The target was dihydrodipicolinate reductase from Rhodobacterales.

Target sequence: MRQFVLFFMLCWPLAVQADEAAWTPLSGAQISAALTGRVVQYGSAWQDFRASGKTLYNAGRDSWGYWRVEGDQYCSQWPPSDLWACYDMTGNGDRLRFIGAAGDISEAVYRPAAD

Starting antibody Fv, numbered sequentially along each chain: VH: EVQLVESGGGLVQPGGSLRLSCAASGFTFSDSYMNWVRQAPGKGLEWVGDIQSKLADYTTHYAESVKGRFTISRDDSKNSLYLQMNSLKTEDTAVYYCARLAATSSRRRRGVTNEAPWGQGTTVTVSS VL: DIVMTQTPLSLSVTPGQPASISCKSSQSLVGYFGKNLLNWVLQKPGQSPQRLIYEASNRDSGVPDRFSGSGSGTDFTLKISRVEAEDVGVYYCMQDFEPKTFGQGTKLEIK

Predicted complex (target, then binder):
């Protein structure tokens, strides 16, 4: 197994590194610019980020919460819960990733601005 | 240092009133949902109620056992939480804690040392 | 109100042995993004309560890794892999919806 990793490094790292290098971390200012007034799609679910700090999540039903930028993270709170959950974000063109504290990743794309 | 300090407990007769205070420091009080939790002598924890932040229009919720008798308020300019207790009953005898029951810390934020603080408690005794 | 039921209510454990506490809710505690809004709180003798676990499985800062939380939906478990003398106290589960509710508590003692 370890010896196979050495043989794959000459081929694998070039292809994999080029794909992963397209994702860049977002600063707090970049997160604010990327989300404010925008709607993003997570497969069948979507989320609307309002400049007021309110956010609407829909996965078949509407759920209202609050969002803000803290340092270089996106954070949200979903009443009735008092919990603020924070995510690192990365971007790659029109694609966004929300990276949770446990390393869980949610990927989204911008929704067309038809609405 | 994150701190919550309750005060205002004491002895009161049934039917009386009492106001508890909680002074907060070391975190952004105005962004937090704040809670009162009580513990009767020899008993478990009982959530009394909460008050949400200004962003959530200071919405309050209460346990059924205290609805209509207790009122939670806050003053964000003083980093203070309050519990007004009216029509007190002997069953209200307890240690009262203020607490931030759910909080989170960013991996990139520094200076947050206690993410869900509880105060030391203040004792309310309702007795003839 | 969401009813939280803990078992057992009392637990006597030989030092170095594991302990397990169950918490069941009368309805699902799954919130937004699939997070389980279940906390574990410890009250040591003569002390204020302190949170150990949030979102069912995340340890708070400074909580030893011998404590672990698991479960989802309505069934949750707190495990202590090797009980130590400092672990004595009353353990509560708490659900974080409104109105918030605690389990009855589980008193942990050393044999």
């Amino acid at each position: 197994m370890r010896q196979f990793v050495l043989f794959f490094m000459l081929c694998w790292p070039l292809a994999v590194q080029a794909d992963e290098a397209a994702w860049t971390p977002l600063s707090g200012a970049q997160i604010s610019a990327a989300l404010t007034g925008r709607v993003v799609q997570y497969g069948s679910a979507w989320q609307d980020f309002r400049a007021s700090g309110k956010t609407l999540y829909n996965a078949g039903r509407d759920s209202w919460g609050y969002w803000r930028v803290e340092g270089d993270q996106y954070c949200s709170q979903w009443p009735p819960s008092d919990l603020w959950a924070c995510y690192d974000m990365t971007g790659n063109g029109d694609r966004l990733r929300f990276i949770g504290a446990a390393g869980d990743i949610s990927e989204a794309v911008y929704r067309p601005a038809a609405d | 240092e994150v701190q919550l300090v309750e005060s205002g407990g004491g002895l009161v007769q049934p039917g009386g009133s009492l106001r508890l205070s909680c002074a907060a420091s070391g975190f952004t009080f105005s962004d937090s949902y704040m809670n009162w939790v009580r513990q009767a002598p020899g008993k478990g924890l009982e959530w009394v109620g909460d008050i949400q932040s200004k962003l959530a229009d200071y919405t309050t919720h209460y346990a059924e056992s205290v609805k209509g008798r207790f009122t939670i308020s806050r003053d964000d300019s003083k980093n203070s939480l309050y519990l007004q207790m009216n029509s007190l009953k002997t069953e209200d005898t307890a240690v009262y804690y203020c607490a931030r029951l759910a909080a989170t810390s960013s991996r990139r934020r520094r200076g947050v040392t206690n993410e869900a603080p509880w105060g030391q408690g203040t004792t309310v005794t309702v007795s003839s | 109100d969401i009813v939280m039921t803990q078992t057992p209510l009392s637990l006597s454990v030989t030092p170095g042995q594991p302990a397990s506490i169950s918490c069941k809710s009368s309805q699902s505690l799954v919130g937004y993004f699939g997070k389980n809004l279940l906390n574990w709180v410890l009250q040591k003798p003569g002390q204020s309560p302190q949170r150990l676990i949030y979102e069912a499985s995340n340890r708070d800062s400074g909580v030893p890794d011998r404590f672990s939380g698991s479960g989802s939906g309505t069934d949750f478990t707190l495990k202590i892999s090797r009980v130590e003398a400092e672990d004595v106290g009353v353990y509560y589960c708490m659900q974080d919806f409104e109105p918030k509710t605690f389990g009855q508590g589980t008193k942990l003692e050393i044999k």

Nothing was measured at the bench; all structures and effects on binding were computed.

The first mutant, heavy p.Gln52Tyr in CDR-H2, was predicted to bind better than the starting design. Glutamine had only grazed target Pro79, whereas tyrosine rested against it. The pose shifted, and light Tyr32 also met Pro79. Aromatic rings pair well with proline rings, which may explain the gain. This mutant became the running best.

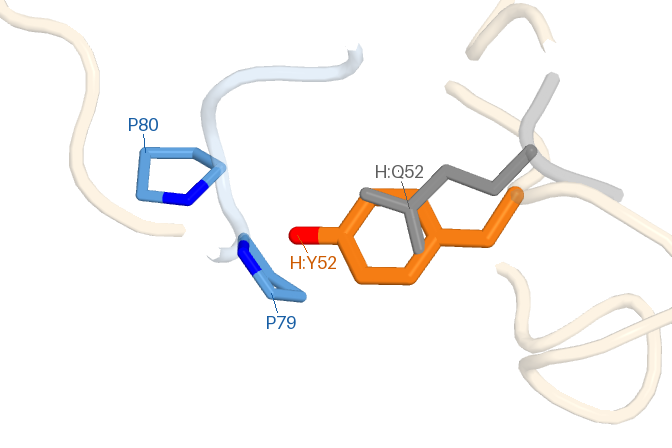
Heavy p.Gln52Tyr is shown beside target Pro79 and Pro80, with the old side chain gray, the new one orange and target residues blue. In every panel, a dashed line is a polar contact in that particular model; the text goes by what most predictions agree on, which may be fewer bonds.

Predicted affinity after heavy p.Tyr52Asp and heavy p.Ala102Gly stood below that of the running best. Heavy Tyr52 had covered target Pro79, and heavy Ala102 in CDR-H3 had made a backbone hydrogen bond to target Ser81. The mutant could not be placed reliably, so its contacts were unknown. Losing the ring or loosening the loop could each have hurt, and both swaps were dropped.

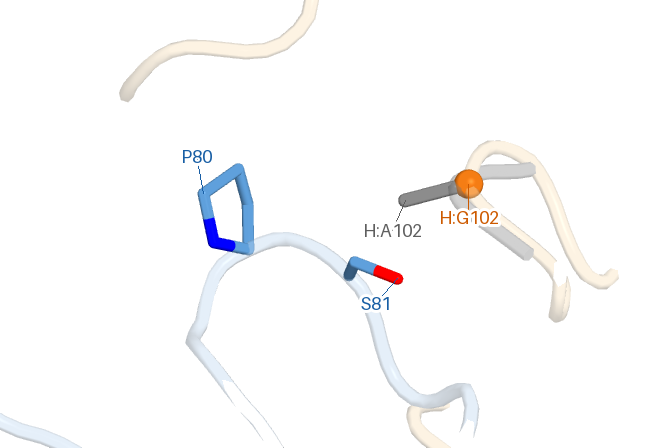
Heavy p.Ala102Gly is laid onto the earlier pose, near target Pro80 and Ser81.

For heavy p.Tyr33His in CDR-H1, predicted binding was essentially unchanged. Tyrosine had hydrogen-bonded to target Gln77 and lain along the target loop from Pro79 to Asp82. In a shifted pose, histidine lost Gln77 and Ser81 but retained both prolines and the backbone hydrogen bond to Asp82. A smaller ring apparently sufficed, but the running best kept tyrosine.

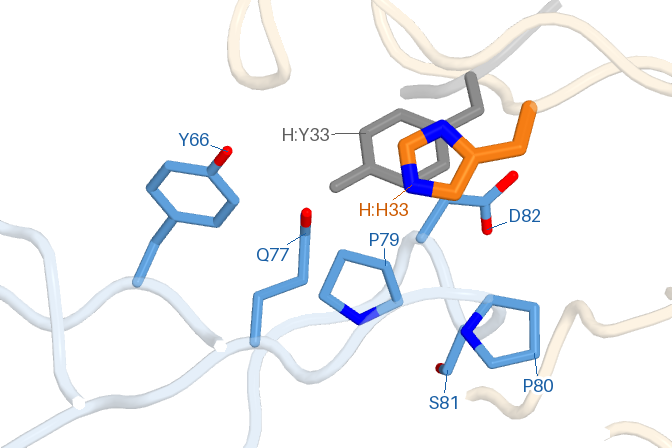
Heavy p.Tyr33His is shown with target Tyr66, Gln77 and Pro79 to Asp82.

The heavy p.Asp31Ser mutant was expected to bind about as well as the running best. This CDR-H1 aspartate had formed a salt bridge with target Arg68 and contacted Gln77 and Trp84, but it also sat near the like charge of target Glu70. Serine merely brushed target Gln77 and Asp82. Relief of repulsion may have offset the lost attraction. The swap was not kept.

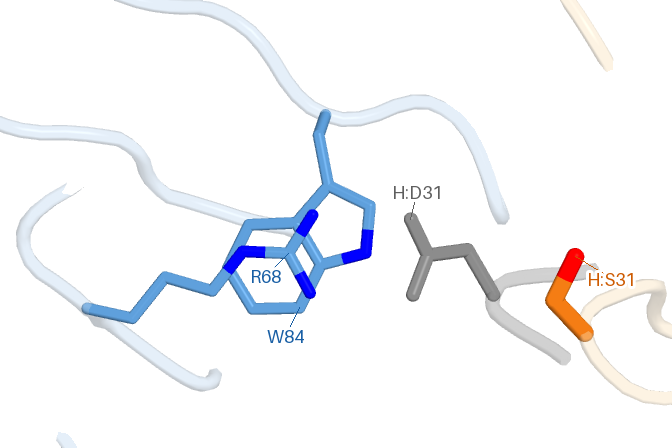
Heavy p.Asp31Ser is shown with target Arg68 and Trp84.

Modelled affinity after heavy p.Ser32Leu stood level with that of the running best. Both side chains only skimmed target Asp82, so the added bulk found little to cover. Elsewhere, heavy Asn114 reached target Leu83, while heavy Asp31 lost its hold on target Arg68, Gln77 and Trp84. Serine stayed.

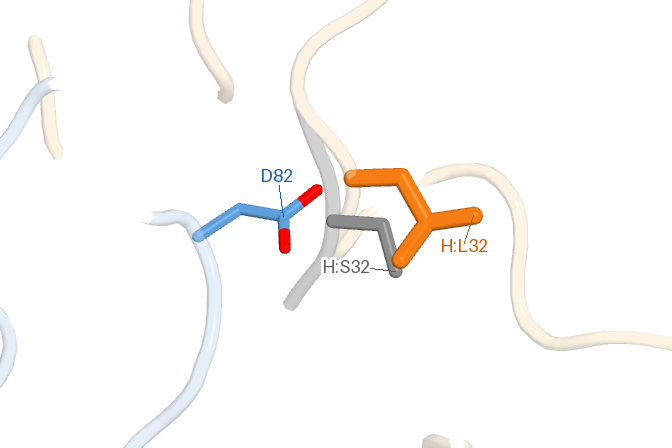
Heavy p.Ser32Leu is shown beside target Asp82.

With heavy p.Ala103Tyr and heavy p.Thr104Trp together in CDR-H3, computed binding was about the same. Heavy residue 103 remained at the margin of target Asp82, and heavy residue 104 exchanged a hydrogen bond to target Ser81 for nonpolar contact with Leu83. As the pose moved, heavy Arg107 met target Ala101, but light Tyr32 left target Pro79 and Pro80. Gains and losses seemed to cancel, and neither swap was retained.

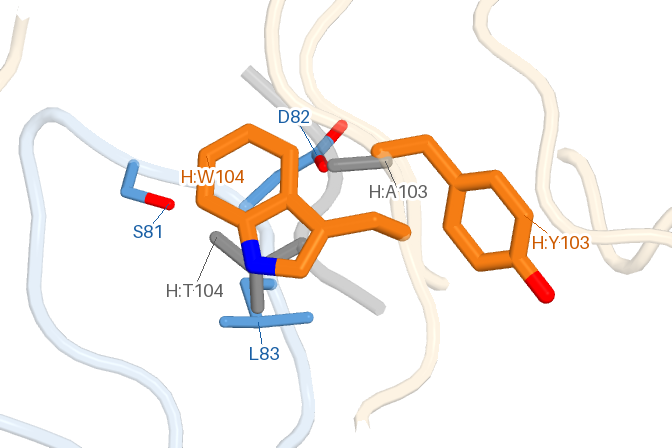
Heavy p.Ala103Tyr and p.Thr104Trp are shown with target Ser81, Asp82 and Leu83, the old binder laid onto the new pose.

The light p.Glu98Asp mutant in CDR-L3 was predicted to bind much like the running best. Glutamate had just reached target Pro80, and the shorter aspartate made no lasting contact. So faint a touch probably contributed little, and glutamate was left in place.

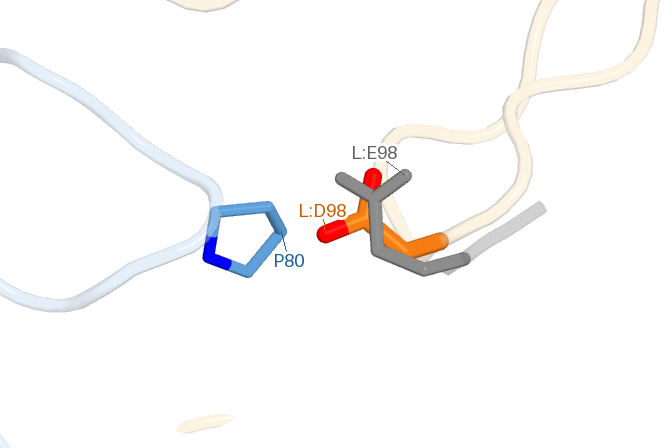
Light p.Glu98Asp is shown near target Pro80.

Predicted affinity after heavy p.Leu55Thr and light p.Tyr32Pro rose above that of the running best. In CDR-H2, threonine lay against target Tyr66 and Trp84 as leucine had. In CDR-L1, tyrosine had pressed on target Trp78, Pro79 and Pro80, whereas proline only grazed Ser63 and Pro79. Heavy Arg108 gained target Tyr87, and heavy Arg100 lost its packing with target Asp82. These contacts did not readily explain the gain. Proline may have stiffened its loop, but neither swap was tested alone. Both were carried forward.

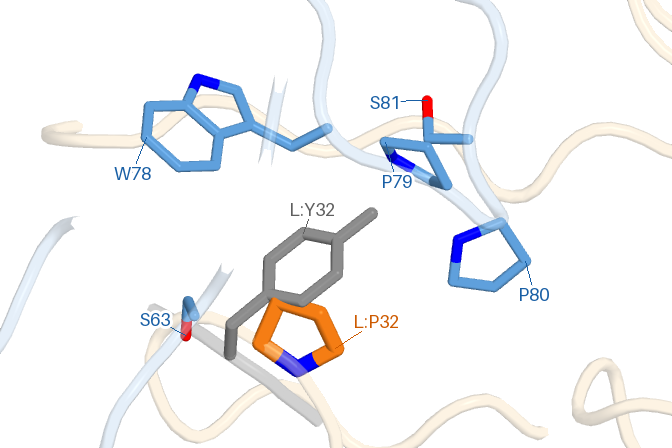
Light p.Tyr32Pro is shown with target Ser63 and Trp78 to Ser81.

For heavy p.Ser32Ala, the prediction was no real change in binding. Alanine, like serine and leucine before it, scarcely met target Asp82, suggesting that this side chain mattered little to the interface. The swap was set aside.

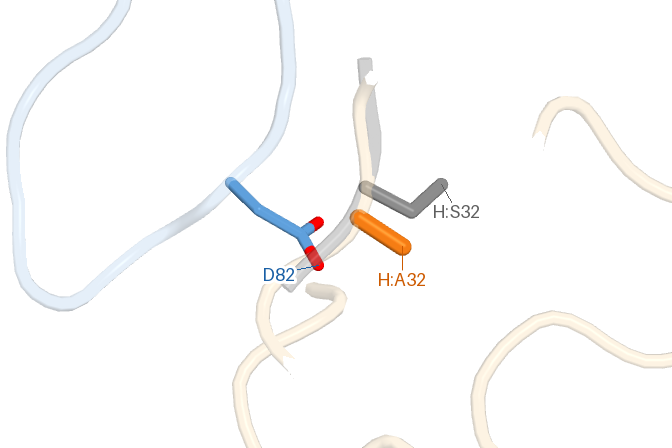
Heavy p.Ser32Ala is shown beside target Asp82.

The light p.Lys100Arg mutant in CDR-L3 was expected to bind better than the running best. Lysine had hardly reached target Pro80, while arginine lay against it and hydrogen-bonded to its backbone. The broad guanidinium group is a good donor to a backbone carbonyl, which plausibly helped. The pose shifted too, bringing heavy Tyr52 onto target Pro80 and light Pro32 onto target Tyr57 and Ser63. Heavy Asp31 lost its bonds to target Arg68 and Gln77 but escaped Glu70. The arginine was adopted.

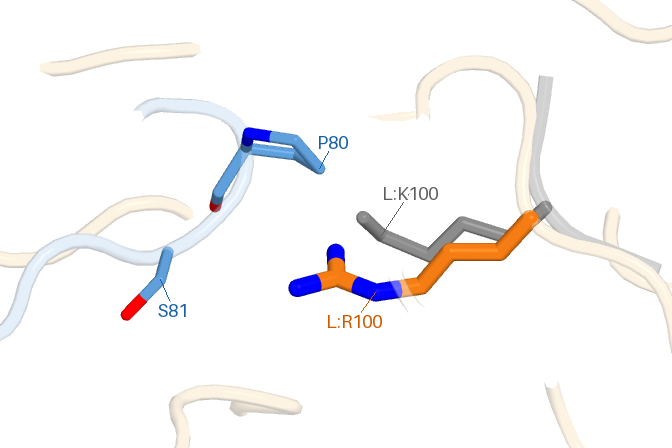
Light p.Lys100Arg is shown with target Pro80 and Ser81, the old binder laid onto the new pose.

Computed affinity after heavy p.Tyr33Arg and heavy p.Tyr52Gly fell far below that of the running best. In an altered pose, the arginine still touched target Pro80 and Asp82 and gained a hydrogen bond to the Pro80 backbone, but it gave up Gln77, Pro79 and Ser81. Glycine made no stable contact where heavy Tyr52 had covered both prolines. Removing two rings from target Pro79 was a likely cause, although the share of each swap was unknown. Both were discarded.

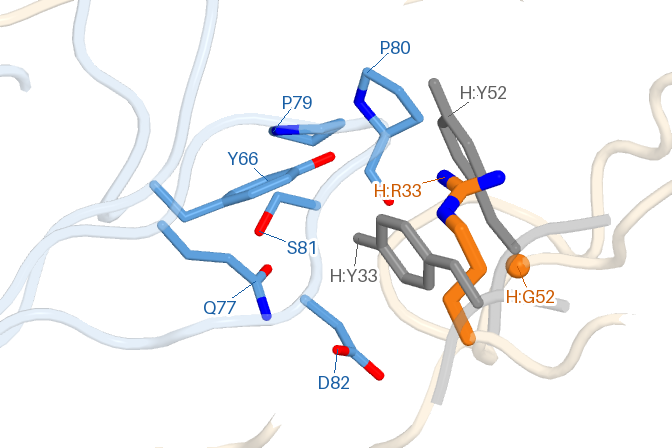
Heavy p.Tyr33Arg and p.Tyr52Gly are shown with target Tyr66, Gln77 and Pro79 to Asp82.

Heavy p.Tyr33Phe left predicted binding about where it was. Without the hydroxyl, the hydrogen bond to target Gln77 disappeared, but the ring lay against Gln77 and Pro79 to Asp82, and the backbone bond to Asp82 survived. Together with the histidine mutant, this suggested that the ring mattered more than its hydroxyl. Tyrosine remained.

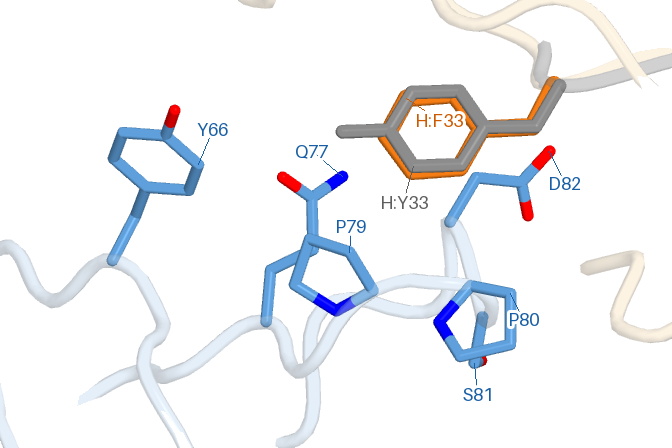
Heavy p.Tyr33Phe is shown with target Tyr66, Gln77 and Pro79 to Asp82.

The light p.Glu98Met mutant was modelled as binding about as well as the running best. Glutamate by now leaned on target Pro80, and methionine did the same. The negative charge therefore seemed dispensable, but the swap was not taken up.

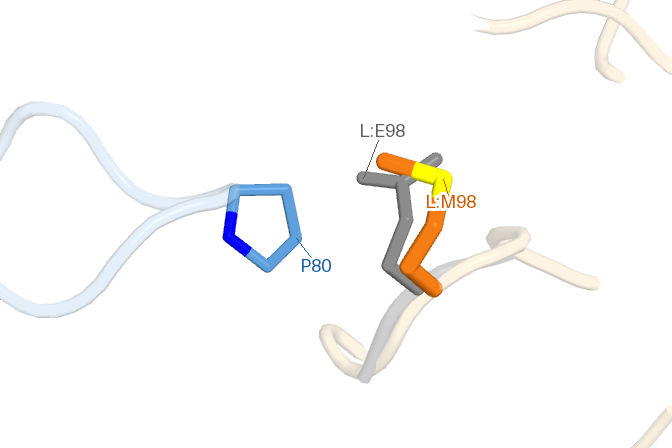
Light p.Glu98Met is shown beside target Pro80.

Predicted affinity after heavy p.Thr55Leu and light p.Gly34Ala stood above that of the running best. In the current pose, threonine had no persistent contact, whereas the restored leucine reached target Tyr66 and Trp84. In CDR-L1, alanine only brushed target Tyr57, as glycine had. Heavy Ala56 also settled against target Tyr66, and heavy Tyr33 against target Gln77. The contacts pointed to the longer, nonpolar leucine suiting the aromatic patch, though a contribution from alanine could not be excluded. Both swaps were kept.

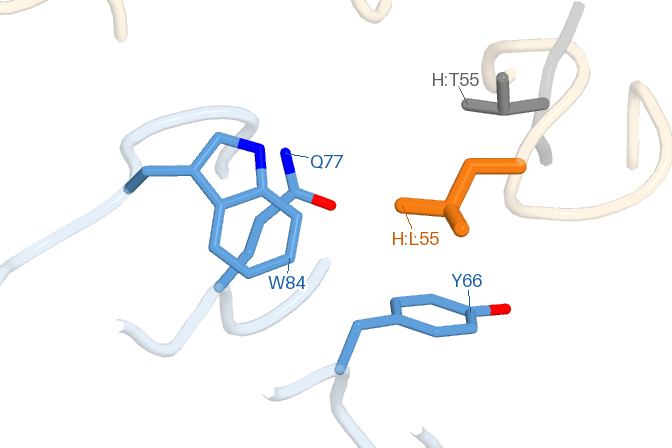
Heavy p.Thr55Leu is shown with target Tyr66, Gln77 and Trp84.

This mutant was the best overall and was predicted to bind far better than the start. It carried heavy p.Gln52Tyr and light p.Tyr32Pro, p.Gly34Ala and p.Lys100Arg, with heavy position 55 back at leucine.

Final design: VH: EVQLVESGGGLVQPGGSLRLSCAASGFTFSDSYMNWVRQAPGKGLEWVGDIYSKLADYTTHYAESVKGRFTISRDDSKNSLYLQMNSLKTEDTAVYYCARLAATSSRRRRGVTNEAPWGQGTTVTVSS VL: DIVMTQTPLSLSVTPGQPASISCKSSQSLVGPFAKNLLNWVLQKPGQSPQRLIYEASNRDSGVPDRFSGSGSGTDFTLKISRVEAEDVGVYYCMQDFEPRTFGQGTKLEIK

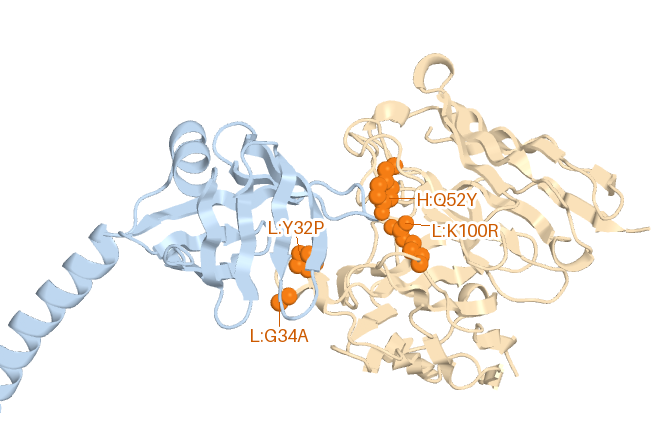
The final complex is shown with the target pale blue, the binder pale orange and side chains that differ from the start as orange spheres.

The predictions favored a binder that enclosed the target loop from Pro79 to Asp82. That meant an aromatic ring at heavy position 33, tyrosine at heavy 52 against the prolines, and arginine at light 100 to bond with the Pro80 backbone. Leucine at heavy 55, facing target Tyr66 and Trp84, was favored in the final pose, but like light Pro32 and Ala34 it was supported only by paired swaps. Light Phe33 lay among target aromatic rings, and salt bridges joined heavy Arg100 to target Asp82 and light Lys35 to target Asp104, although these positions were never varied.

The swaps tried at heavy 31, 32, 103 and 104 and at light 98 offered no predicted advantage. The changes to avoid were those that stripped aromatic cover from the target prolines: both mutants with weaker predicted binding had lost heavy Tyr52, and the one that also lost heavy Tyr33 suffered a large drop.